# Exploring a minibinder's interface with proteasome subunit beta

The target is proteasome subunit beta from Enterobacterales.

Target sequence: MTTVAWDGKTLASDTQASTGDVVCSRNEQKIYTAPSSGWEVYGDKILAIGCSGDCGAEMELQDLMANGMTYATEFLPTFGFSAIAIIGAGRAYVISKKEGDTRANISLQVEPYAIGSGGLIARTAMRCGKDAREAVQVAIEMDCYSGGNVDSFTIDQPAFIIVRKD

Starting minibinder: MRRRMRELRRRYRRHARELDMLERIFDRFFANVLRSGRFSNYEAAYNYAFHELYRAFLSLVFGYRV

The predicted pose of the binder on its target:
């Protein structure tokens, strides 16, 4: 129940968590930045991830990336998720796993992309010229499972990484 | 330092299997958090890592989703 959008420069997300149709938080963190110790997927350093799906998948994903993740990396079957993992400008991995599977699908994405319940709305908005932050805002207005604020991580703007303010 | 985990296990005894699984992920995750250099002390690192475990637990047991 989420919108995460990547436009090639900015990774953005909503901040709503829910159980069924009930809003549980409008201040939920969905974007995580790599520590100085680093994250790797296929030997590429990961700058940030945006996650959708089961809470807990991001903990496992961070652990696996900290040790170097590949196609052979084994996950617990517990969590279904999708994530966008930023490599650099215009380059990201899309990582997804269904509940019950022990392997994730990992694919290179070189075009704007979005995941989650509001993903199609955000992808459409970006196709129509919106950036990632604007696309997430459109999804917040139209998808009842997306809400709260817009958080983001932007490549090449280390002095102006836009973080949600309430 | 495992006080918060013991308290969680006491409160949610019916979910011991879920907590056992999460604790295995947690041990490796916490070790990586310590090595990351992000936190000035052990307690801060533990509190961060435990918060992530708690979010995972809410998802498994109560259907919390992002």
């Amino acid at each position: 129940m989420t919108t995460v959008a990547w436009d090639g420069k900015t990774l953005a997300s909503d901040t709503q968590a829910s159980t069924g149709d009930v809003v549980c938080s409008r201040n939920e963190q969905k974007i995580y930045t790599a520590p100085s110790s680093g994250w790797e997927v296929y030997g590429d350093k990961i700058l940030a991830i945006g996650c959708s799906g089961d809470c807990g998948a991001e903990m496992e994903l961070q652990d696996l990336m900290a040790n170097g993740m590949t196609y052979a990396t084994e996950f617990l079957p517990t969590f279904g998720f999708s994530a966008i993992a930023i490599i650099g400008a215009g380059r990201a991995y899309v990582i997804s796993k269904k509940e019950g599977d022990t392997r994730a699908n990992i694919s290179l994405q070189v075009e704007p992309y979005a995941i989650g319940s509001g993903g199609l709305i955000a992808r459409t908005a970006m196709r129509c010229g919106k950036d990632a932050r604007e696309a997430v805002q459109v999804a917040i207005e139209m998808d009842c499972y997306s809400g709260g604020n817009v958080d983001s991580f932007t490549i090449d703007q280390p002095a102006f990484i836009i973080v949600r303010k309430d | 330092m495992r006080r918060r985990m013991r308290e969680l296990r006491r409160r949610y005894r019916r979910h011991a299997r879920e907590l056992d699984m999460l604790e295995r992920i947690f041990d490796r995750f916490f070790a990586n958090v310590l090595r990351s250099g992000r936190f000035s002390n052990y307690e801060a690192a533990y509190n961060y890592a435990f918060h992530e475990l708690y979010r995972a637990f809410l998802s498994l047991v109560f259907g919390y989703r992002v």

Every structure and effect described here is a computed prediction, and none comes from a binding measurement.

## Helix 2 and the C-terminal tail

Q: Trial 1 places Leu22Trp in helix 2 of the starting binder. What happens?

A: Predicted affinity falls sharply. Leu22 only grazes the target's Met59 and Phe79, and the tryptophan variant cannot be placed with confidence. The large ring may not fit between the two proteins. The starting design remains the current lead.

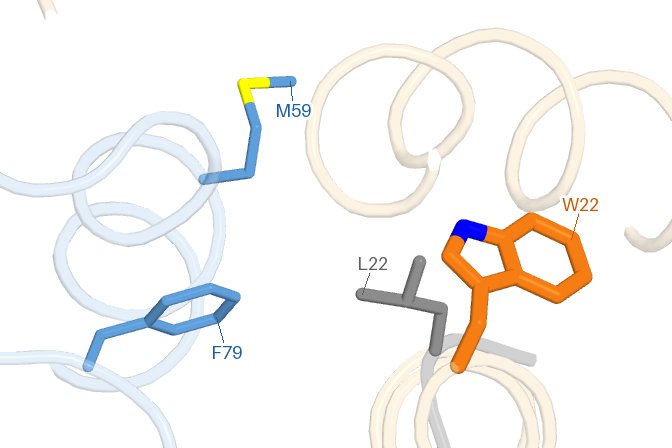
Leu22Trp near target Met59 and Phe79, with the old side chain gray, the new one orange and target residues blue. Each close-up shows one of several predicted models, with close polar atoms joined by dashes; only those that persist from model to model count as bonds in the text.

Q: What follows from Met21Glu/Ile25Leu/Arg65Lys in trial 2?

A: Predicted affinity rises, and this variant becomes the current lead. In helix 2, Glu21 keeps methionine's contact with target Thr78 and adds a hydrogen bond to it, while Leu25 reaches target Glu60 as well as Met59 and Leu76. In the tail, Lys65 loses contact with target Gly53 but preserves the backbone hydrogen bond to Ser18 and the salt bridge to Asp54. No single replacement can be credited.

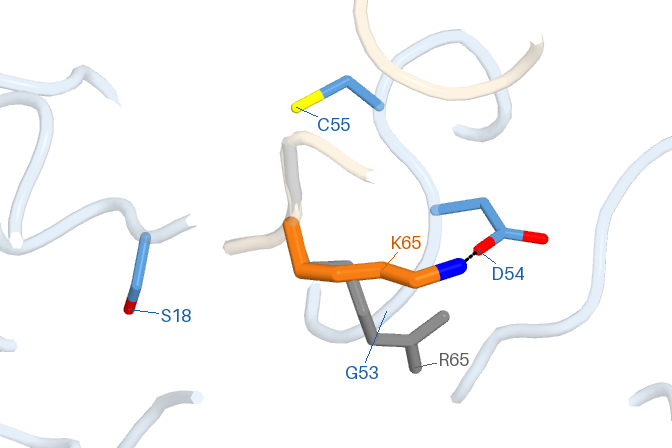
Arg65Lys beside target Ser18, Gly53, Asp54 and Cys55.

Q: Trial 3 combines Glu52Val/Ala56Glu/Tyr64Ser, in helix 3 and the tail. How does it fare?

A: Predicted affinity decreases steeply, and the variant is dropped. In the current lead, Glu52 touches target Met59, Ala56 meets Phe79, and Tyr64 lies against Ala17, Cys24 and Cys55 while hydrogen bonding to Glu28. No reliable complex emerges. Placing a charge beside Phe79 or removing the tyrosine ring could outweigh any relief of the repulsion between Glu52 and target Glu58.

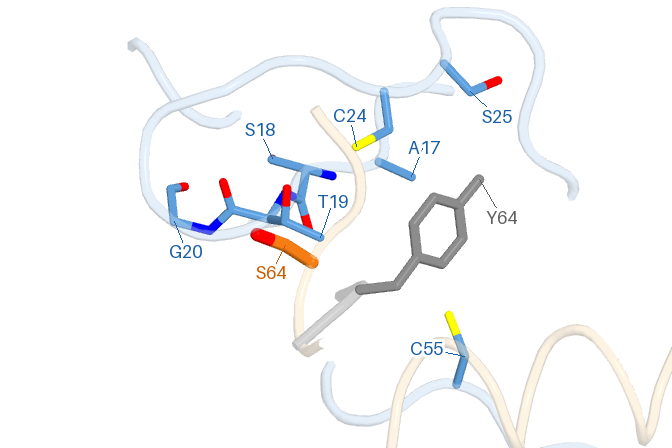
Tyr64Ser overlaid on the earlier pose, near target Ala17, Ser18, Cys24 and Cys55.

Q: What does Tyr48Leu/Lys65Phe do in trial 4?

A: There is a large fall in predicted affinity, so neither replacement is kept. Tyr48, in helix 3, only brushes target Tyr32 and Gln62, whereas Lys65 pairs with target Asp54. Phenylalanine cannot form that salt bridge, a plausible cause, although the variant's position is too uncertain to read.

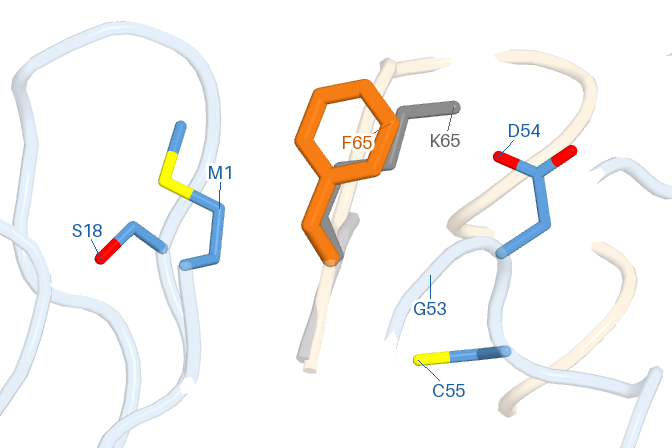
Lys65Phe near target Met1, Ser18, Gly53 and Asp54.

## The target's Met59 to Ala66 helix and its surroundings

Q: Trial 5 introduces Asn32Tyr late in the binder's helix 2. What is the effect?

A: Predicted affinity increases, making this the current lead. Asn32 hydrogen bonds to target Asp63 and touches Ala66. Tyrosine gives up that bond but spreads across target Pro35, Gln62, Asp63 and Ala66 and hydrogen bonds to Trp39 and Gln62. A broad ring with a polar tip seems well suited to this partly polar surface.

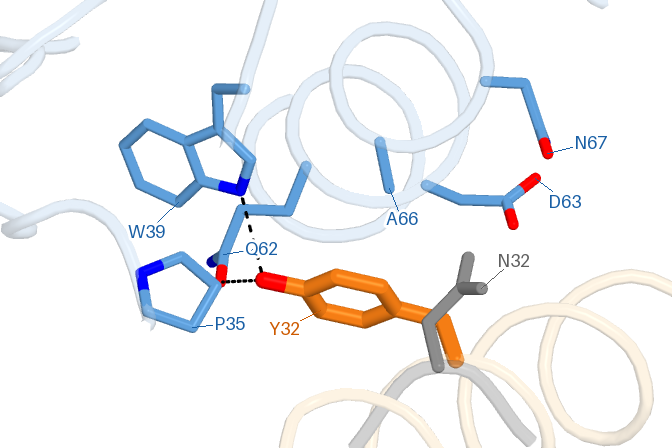
Asn32Tyr among target Pro35, Trp39, Gln62, Asp63 and Ala66.

Q: How does the binder respond to Phe26Trp/Phe29Met/Ser59Pro in trial 6?

A: Predicted affinity falls heavily, and the current lead stands. In helix 2, Phe26 skims target Met59, and Phe29 rests against Met59 and Gln62. Ser59 hydrogen bonds to the backbone of target Cys55. Proline lacks serine's hydroxyl and may distort helix 3, but with no dependable model of the complex, any of the replacements could be responsible.

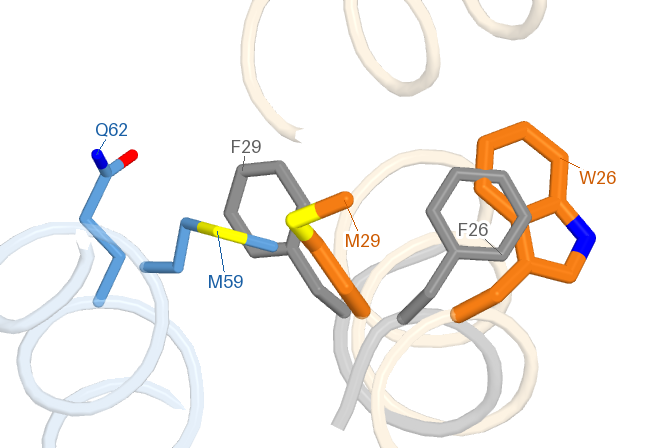
Phe29Met and Phe26Trp overlaid on the earlier pose, beside target Met59 and Gln62.

Q: Trial 7 tests Phe29Tyr/Tyr64Leu. Which way does the prediction move?

A: Predicted affinity decreases, and the pair is set aside. Tyr29 meets target Met59 and Gln62 just as phenylalanine does. Leu64 picks up target Ser18 and Thr19 but loses contact with Glu28, including the hydrogen bond. That loss may matter, though a cost from the new hydroxyl at position 29 cannot be excluded.

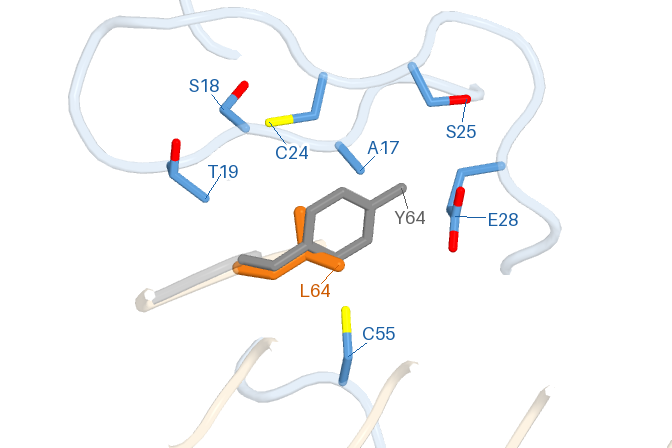
Tyr64Leu near target Ala17, Thr19, Cys24, Glu28 and Cys55.

## Helix 3 and other positions around the fold

Q: What comes of Arg38Glu/Glu52Tyr in trial 8?

A: Predicted affinity rises, and both replacements enter the current lead. Tyr52 removes a negative charge near target Glu58, nestles against target Tyr32, Glu58 and Met59, and hydrogen bonds to Gln29. In the loop after helix 2, Glu38 stays beside target Pro35, trading arginine's hydrogen bonds to the Thr33 and Ala34 backbone for one to the target's Ser36 backbone. Less repulsion and broader packing may explain the gain, but neither replacement is tested alone.

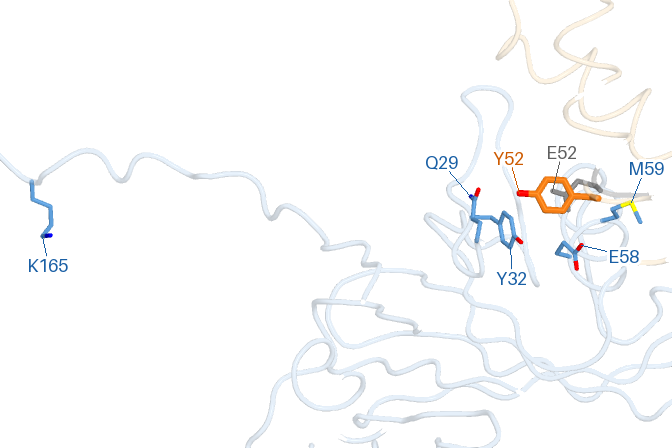
Glu52Tyr beside target Gln29, Tyr32, Glu58 and Met59.

Q: Trial 9 pairs Leu22Lys/Tyr64Trp. What is the result?

A: A steep decrease in predicted affinity rules the pair out. Leu22 now leans on target Phe79, and Tyr64 still hydrogen bonds to target Glu28. No trustworthy arrangement is found for the variant. Lysine would bring charge to a nonpolar contact, and tryptophan is bulkier than tyrosine and lacks its hydroxyl, so either could interfere.

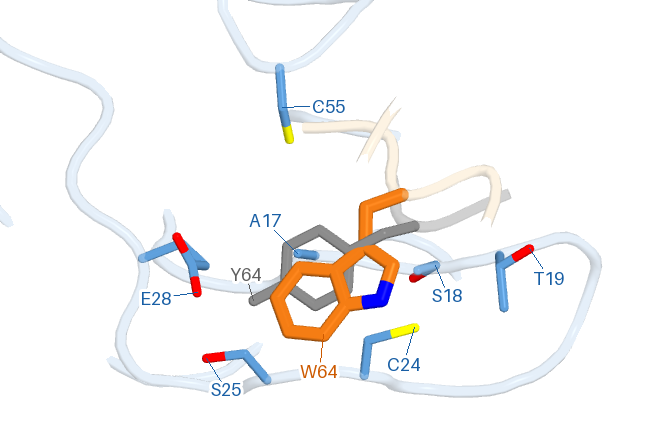
Tyr64Trp near target Ala17, Cys24, Glu28 and Cys55.

Q: Where does Glu21Leu/Leu25Ala/Arg55Lys take the design in trial 10?

A: Predicted affinity falls a long way, leaving the current lead unchanged. Leu21 cannot hydrogen bond to target Thr78 and scarcely reaches it. Ala25 retains target Phe79 but loses Met59, Glu60 and Leu76. In helix 3, Lys55 keeps the salt bridge to target Glu28 but loses arginine's links to Glu58, Tyr32 and the Gln29 backbone. Charge alone apparently cannot reproduce the network of arginine's branched tip, though the losses in helix 2 may count as much.

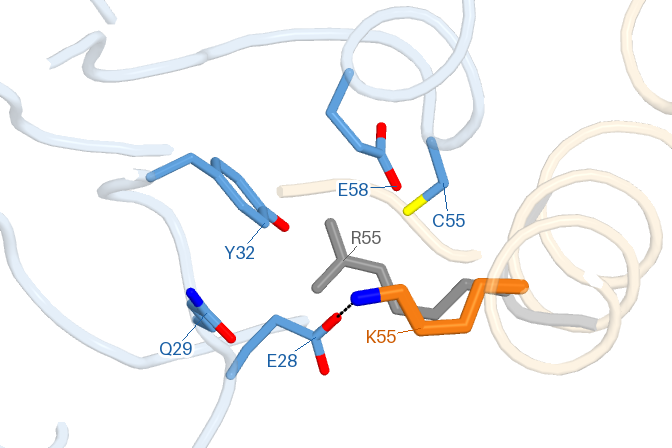
Arg55Lys among target Glu28, Gln29, Tyr32 and Glu58.

Q: Trial 11 makes Leu8Phe/Asn41Ser/Phe50Leu, in helix 1, a loop and helix 3 respectively. What happens?

A: Predicted affinity increases, and the variant takes over as the current lead. None of these positions contacts the target consistently, before or after. Elsewhere, binder Glu18 gains contact with target Thr78 but nears the like charge of Glu99, Glu21 reaches target Pro77, and Arg55 loses its salt bridge to target Glu58. These mixed shifts do not explain the gain, which might stem from the binder's own fold.

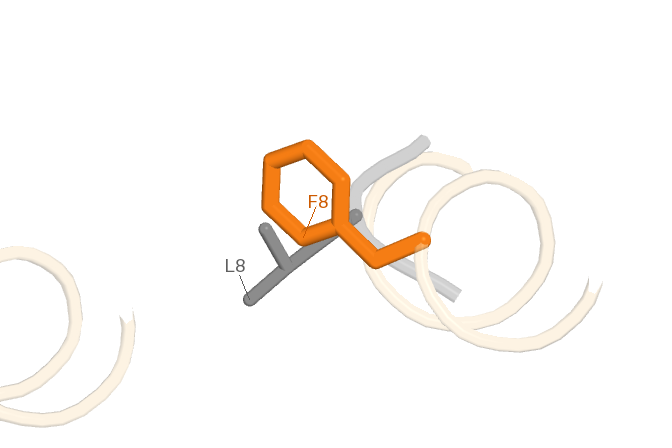
Leu8Phe with the old binder overlaid on the new pose, and no target residue close enough to show.

Q: What is the effect of Arg28Lys/Arg35Leu/Arg55Tyr in trial 12?

A: Predicted affinity decreases greatly, and all three arginines stay. In helix 2, Arg28 forms a salt bridge with target Asp63, while Arg35 makes only glancing contact nearby. Arg55 pairs with target Glu28. The variant has no well-defined placement, but removing positive charge opposite an acidic surface is a plausible cause.

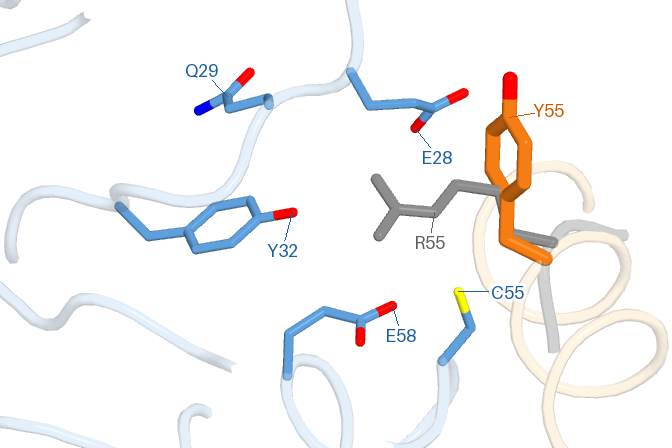
Arg55Tyr overlaid on the earlier pose, near target Glu28, Gln29, Tyr32 and Glu58.

Q: Trial 13 alters helix 3 with Tyr52Trp/Arg55Lys/Ala56Pro. How does it turn out?

A: The variant is discarded after a sharp fall in predicted affinity. In the current lead, Tyr52 and Arg55 both engage target Tyr32, and Ala56 lightly touches target Cys55, Gly56 and Met59. The new contacts cannot be modelled reliably. Proline may kink the helix, while tryptophan's bulk and lysine's simpler tip could each disturb the fit.

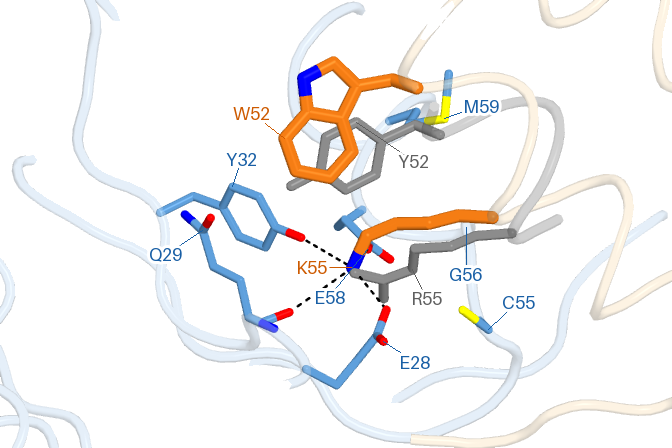
Arg55Lys and Tyr52Trp beside target Glu28, Tyr32, Glu58 and Met59.

## The contact faces of helices 2 and 3, and the tail

Q: In trial 14, what does the reversion Tyr32Asn do to the binder?

A: Predicted affinity falls steeply, so tyrosine stays. Asn32 hydrogen bonds to target Asp63 and touches Ala66, but the contacts with target Pro35, Trp39 and Gln62 disappear. As in trial 5, this replacement is made alone, so both directions support tyrosine at this position.

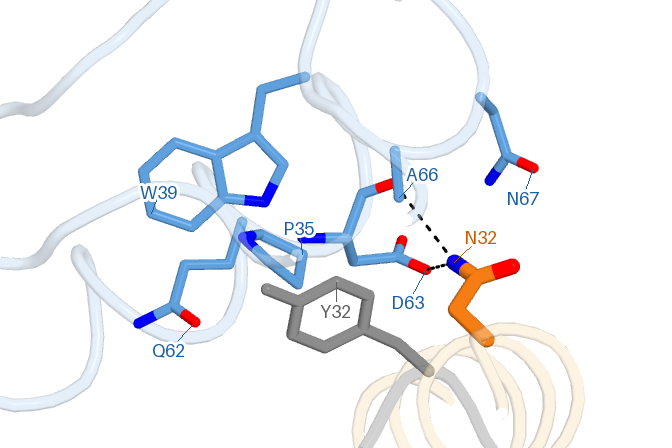
Tyr32Asn among target Pro35, Trp39, Gln62, Asp63 and Ala66.

Q: Trial 15 brings in Phe26Tyr/Leu60Met/Tyr64Ile. What follows?

A: Predicted affinity decreases, and the current lead holds. Tyr26 loses phenylalanine's faint contact with target Met59, and Met60, in helix 3, sits more loosely against Thr78 than leucine does. Ile64 keeps target Ala17 and Cys24 but loses Cys55 and the hydrogen bond to Glu28. New hydrogen bonds from the binder's backbone to target Thr19 apparently do not compensate.

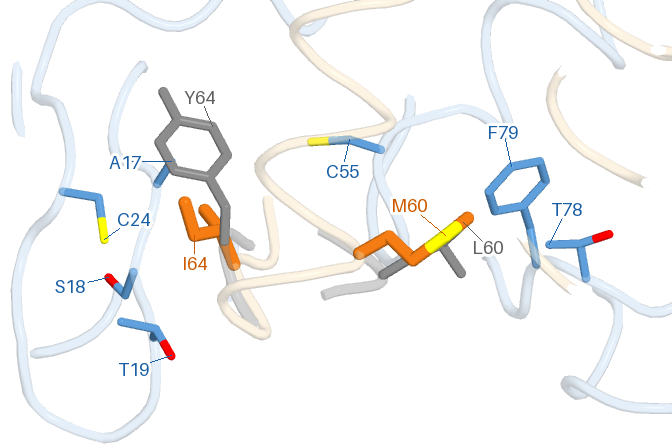
Tyr64Ile and Leu60Met with target Ala17, Cys24, Cys55, Thr78 and Phe79.

Q: How does Leu25Val fare on its own in trial 16?

A: Predicted affinity falls, so leucine is retained. Valine touches the same target residues, Met59, Glu60, Leu76 and Phe79, so its partners alone do not explain the result. Being shorter and less favorable in helices, it may fit less snugly. Binder Tyr32 also loses its hydrogen bond to target Gln62.

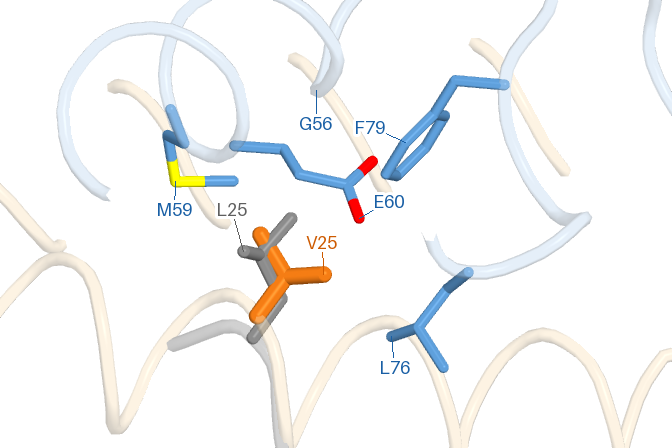
Leu25Val against target Met59, Glu60, Leu76 and Phe79.

Q: Trial 17 makes Val66Thr at the binder's C-terminus. What is the outcome?

A: Predicted affinity is essentially unchanged, and the current lead keeps valine. Threonine has a similar shape and preserves the contacts with target Glu28, Lys30 and Cys55, while adding a hydrogen bond from its backbone to Thr2. The site seems to accept a small branched side chain, polar or not.

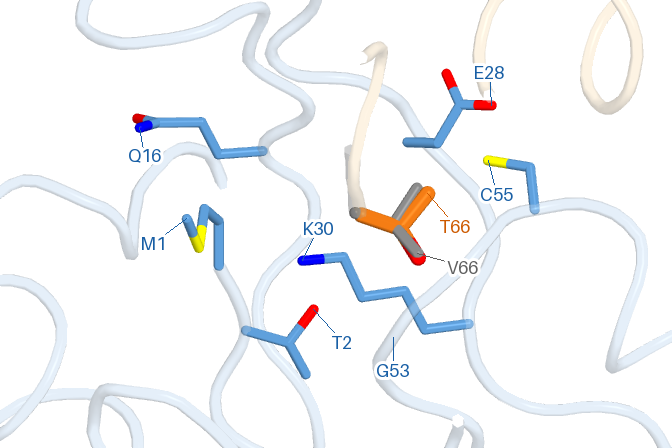
Val66Thr near target Thr2, Glu28, Lys30 and Cys55.

Q: What does Phe26Met/Arg28Leu bring to helix 2 in trial 18?

A: Predicted affinity decreases markedly, and neither replacement is adopted. Phe26 has only slight contact with target Met59, while Arg28 pairs with target Asp63. The variant's placement is uncertain. Leucine cannot make that salt bridge, and removing the phenylalanine ring might also unsettle the binder's fold.

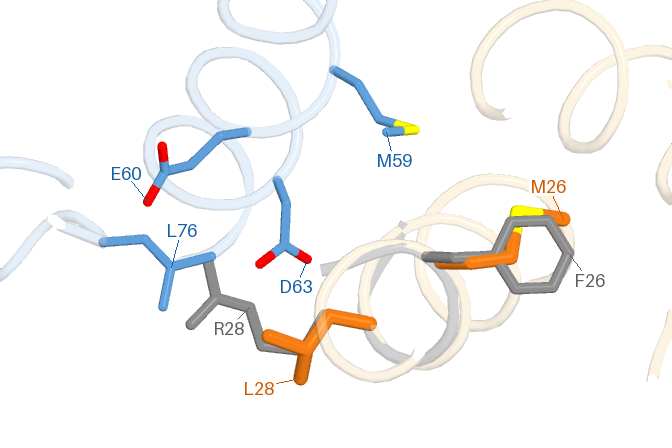
Arg28Leu and Phe26Met near target Met59, Glu60, Asp63 and Leu76.

Q: Trial 19 combines Tyr52Arg/Leu60Trp/Val66Ile. What happens?

A: Predicted affinity falls sharply, and the variant is not kept. Arg52 preserves tyrosine's contacts and adds a salt bridge to target Glu58 and a hydrogen bond to target Tyr32. Trp60 still meets target Thr78, and Ile66 loses Lys30 but gains Thr2, Cys51, Ser52 and Gly53. Elsewhere, Glu18 leaves target Thr78 and Arg55 loses its bond to the Gln29 backbone. The contacts do not readily account for so large a loss.

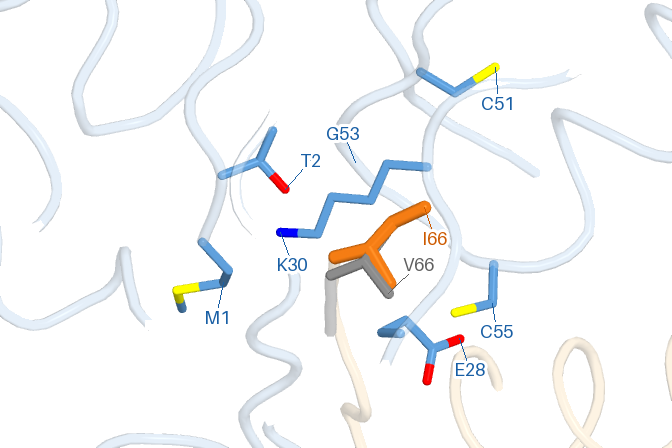
Val66Ile near target Thr2, Glu28, Lys30, Cys51 and Gly53.

## What this target wants from a binder

The best design comes from trial 11 and carries Leu8Phe/Met21Glu/Ile25Leu/Asn32Tyr/Arg38Glu/Asn41Ser/Phe50Leu/Glu52Tyr/Arg65Lys. Its predicted affinity is far above that of the starting design, and its interface is modelled with confidence.

Final sequence: MRRRMREFRRRYRRHARELDELERLFDRFFAYVLRSGEFSSYEAAYNYALHYLYRAFLSLVFGYKV

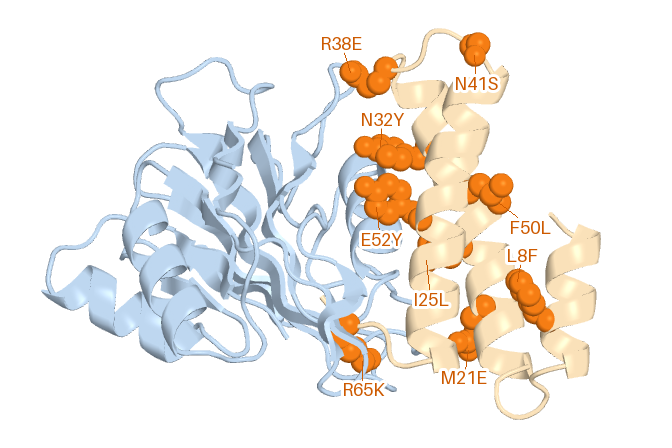
The final complex, with the target pale blue, the binder pale orange and side chains that differ from the start as orange spheres.

On helix 2, the predictions most clearly favor tyrosine at position 32, reaching target Pro35, Trp39 and Gln62, and leucine over valine at position 25, against target Met59, Leu76 and Phe79. The best design also uses Glu21 to hydrogen bond to target Thr78, Phe29 to cover Met59, and Arg28 to pair with Asp63.

On helix 3 and the tail, the evidence comes mostly from combined replacements. It favors an uncharged Tyr52 beside target Glu58, Arg55 and Tyr64 engaging target Glu28, and a positive side chain at position 65 for target Asp54. Ser59 and Leu60 add contacts with target Cys55 and Thr78, and position 66 accepts valine or threonine.

The predictions disfavor tryptophan at position 22 and asparagine at position 32. Less directly, they argue against proline in helix 3, removing positive charges that face the target's acidic residues, and replacing Arg55 or Tyr64. Extra contacts alone do not guarantee a rise in predicted affinity.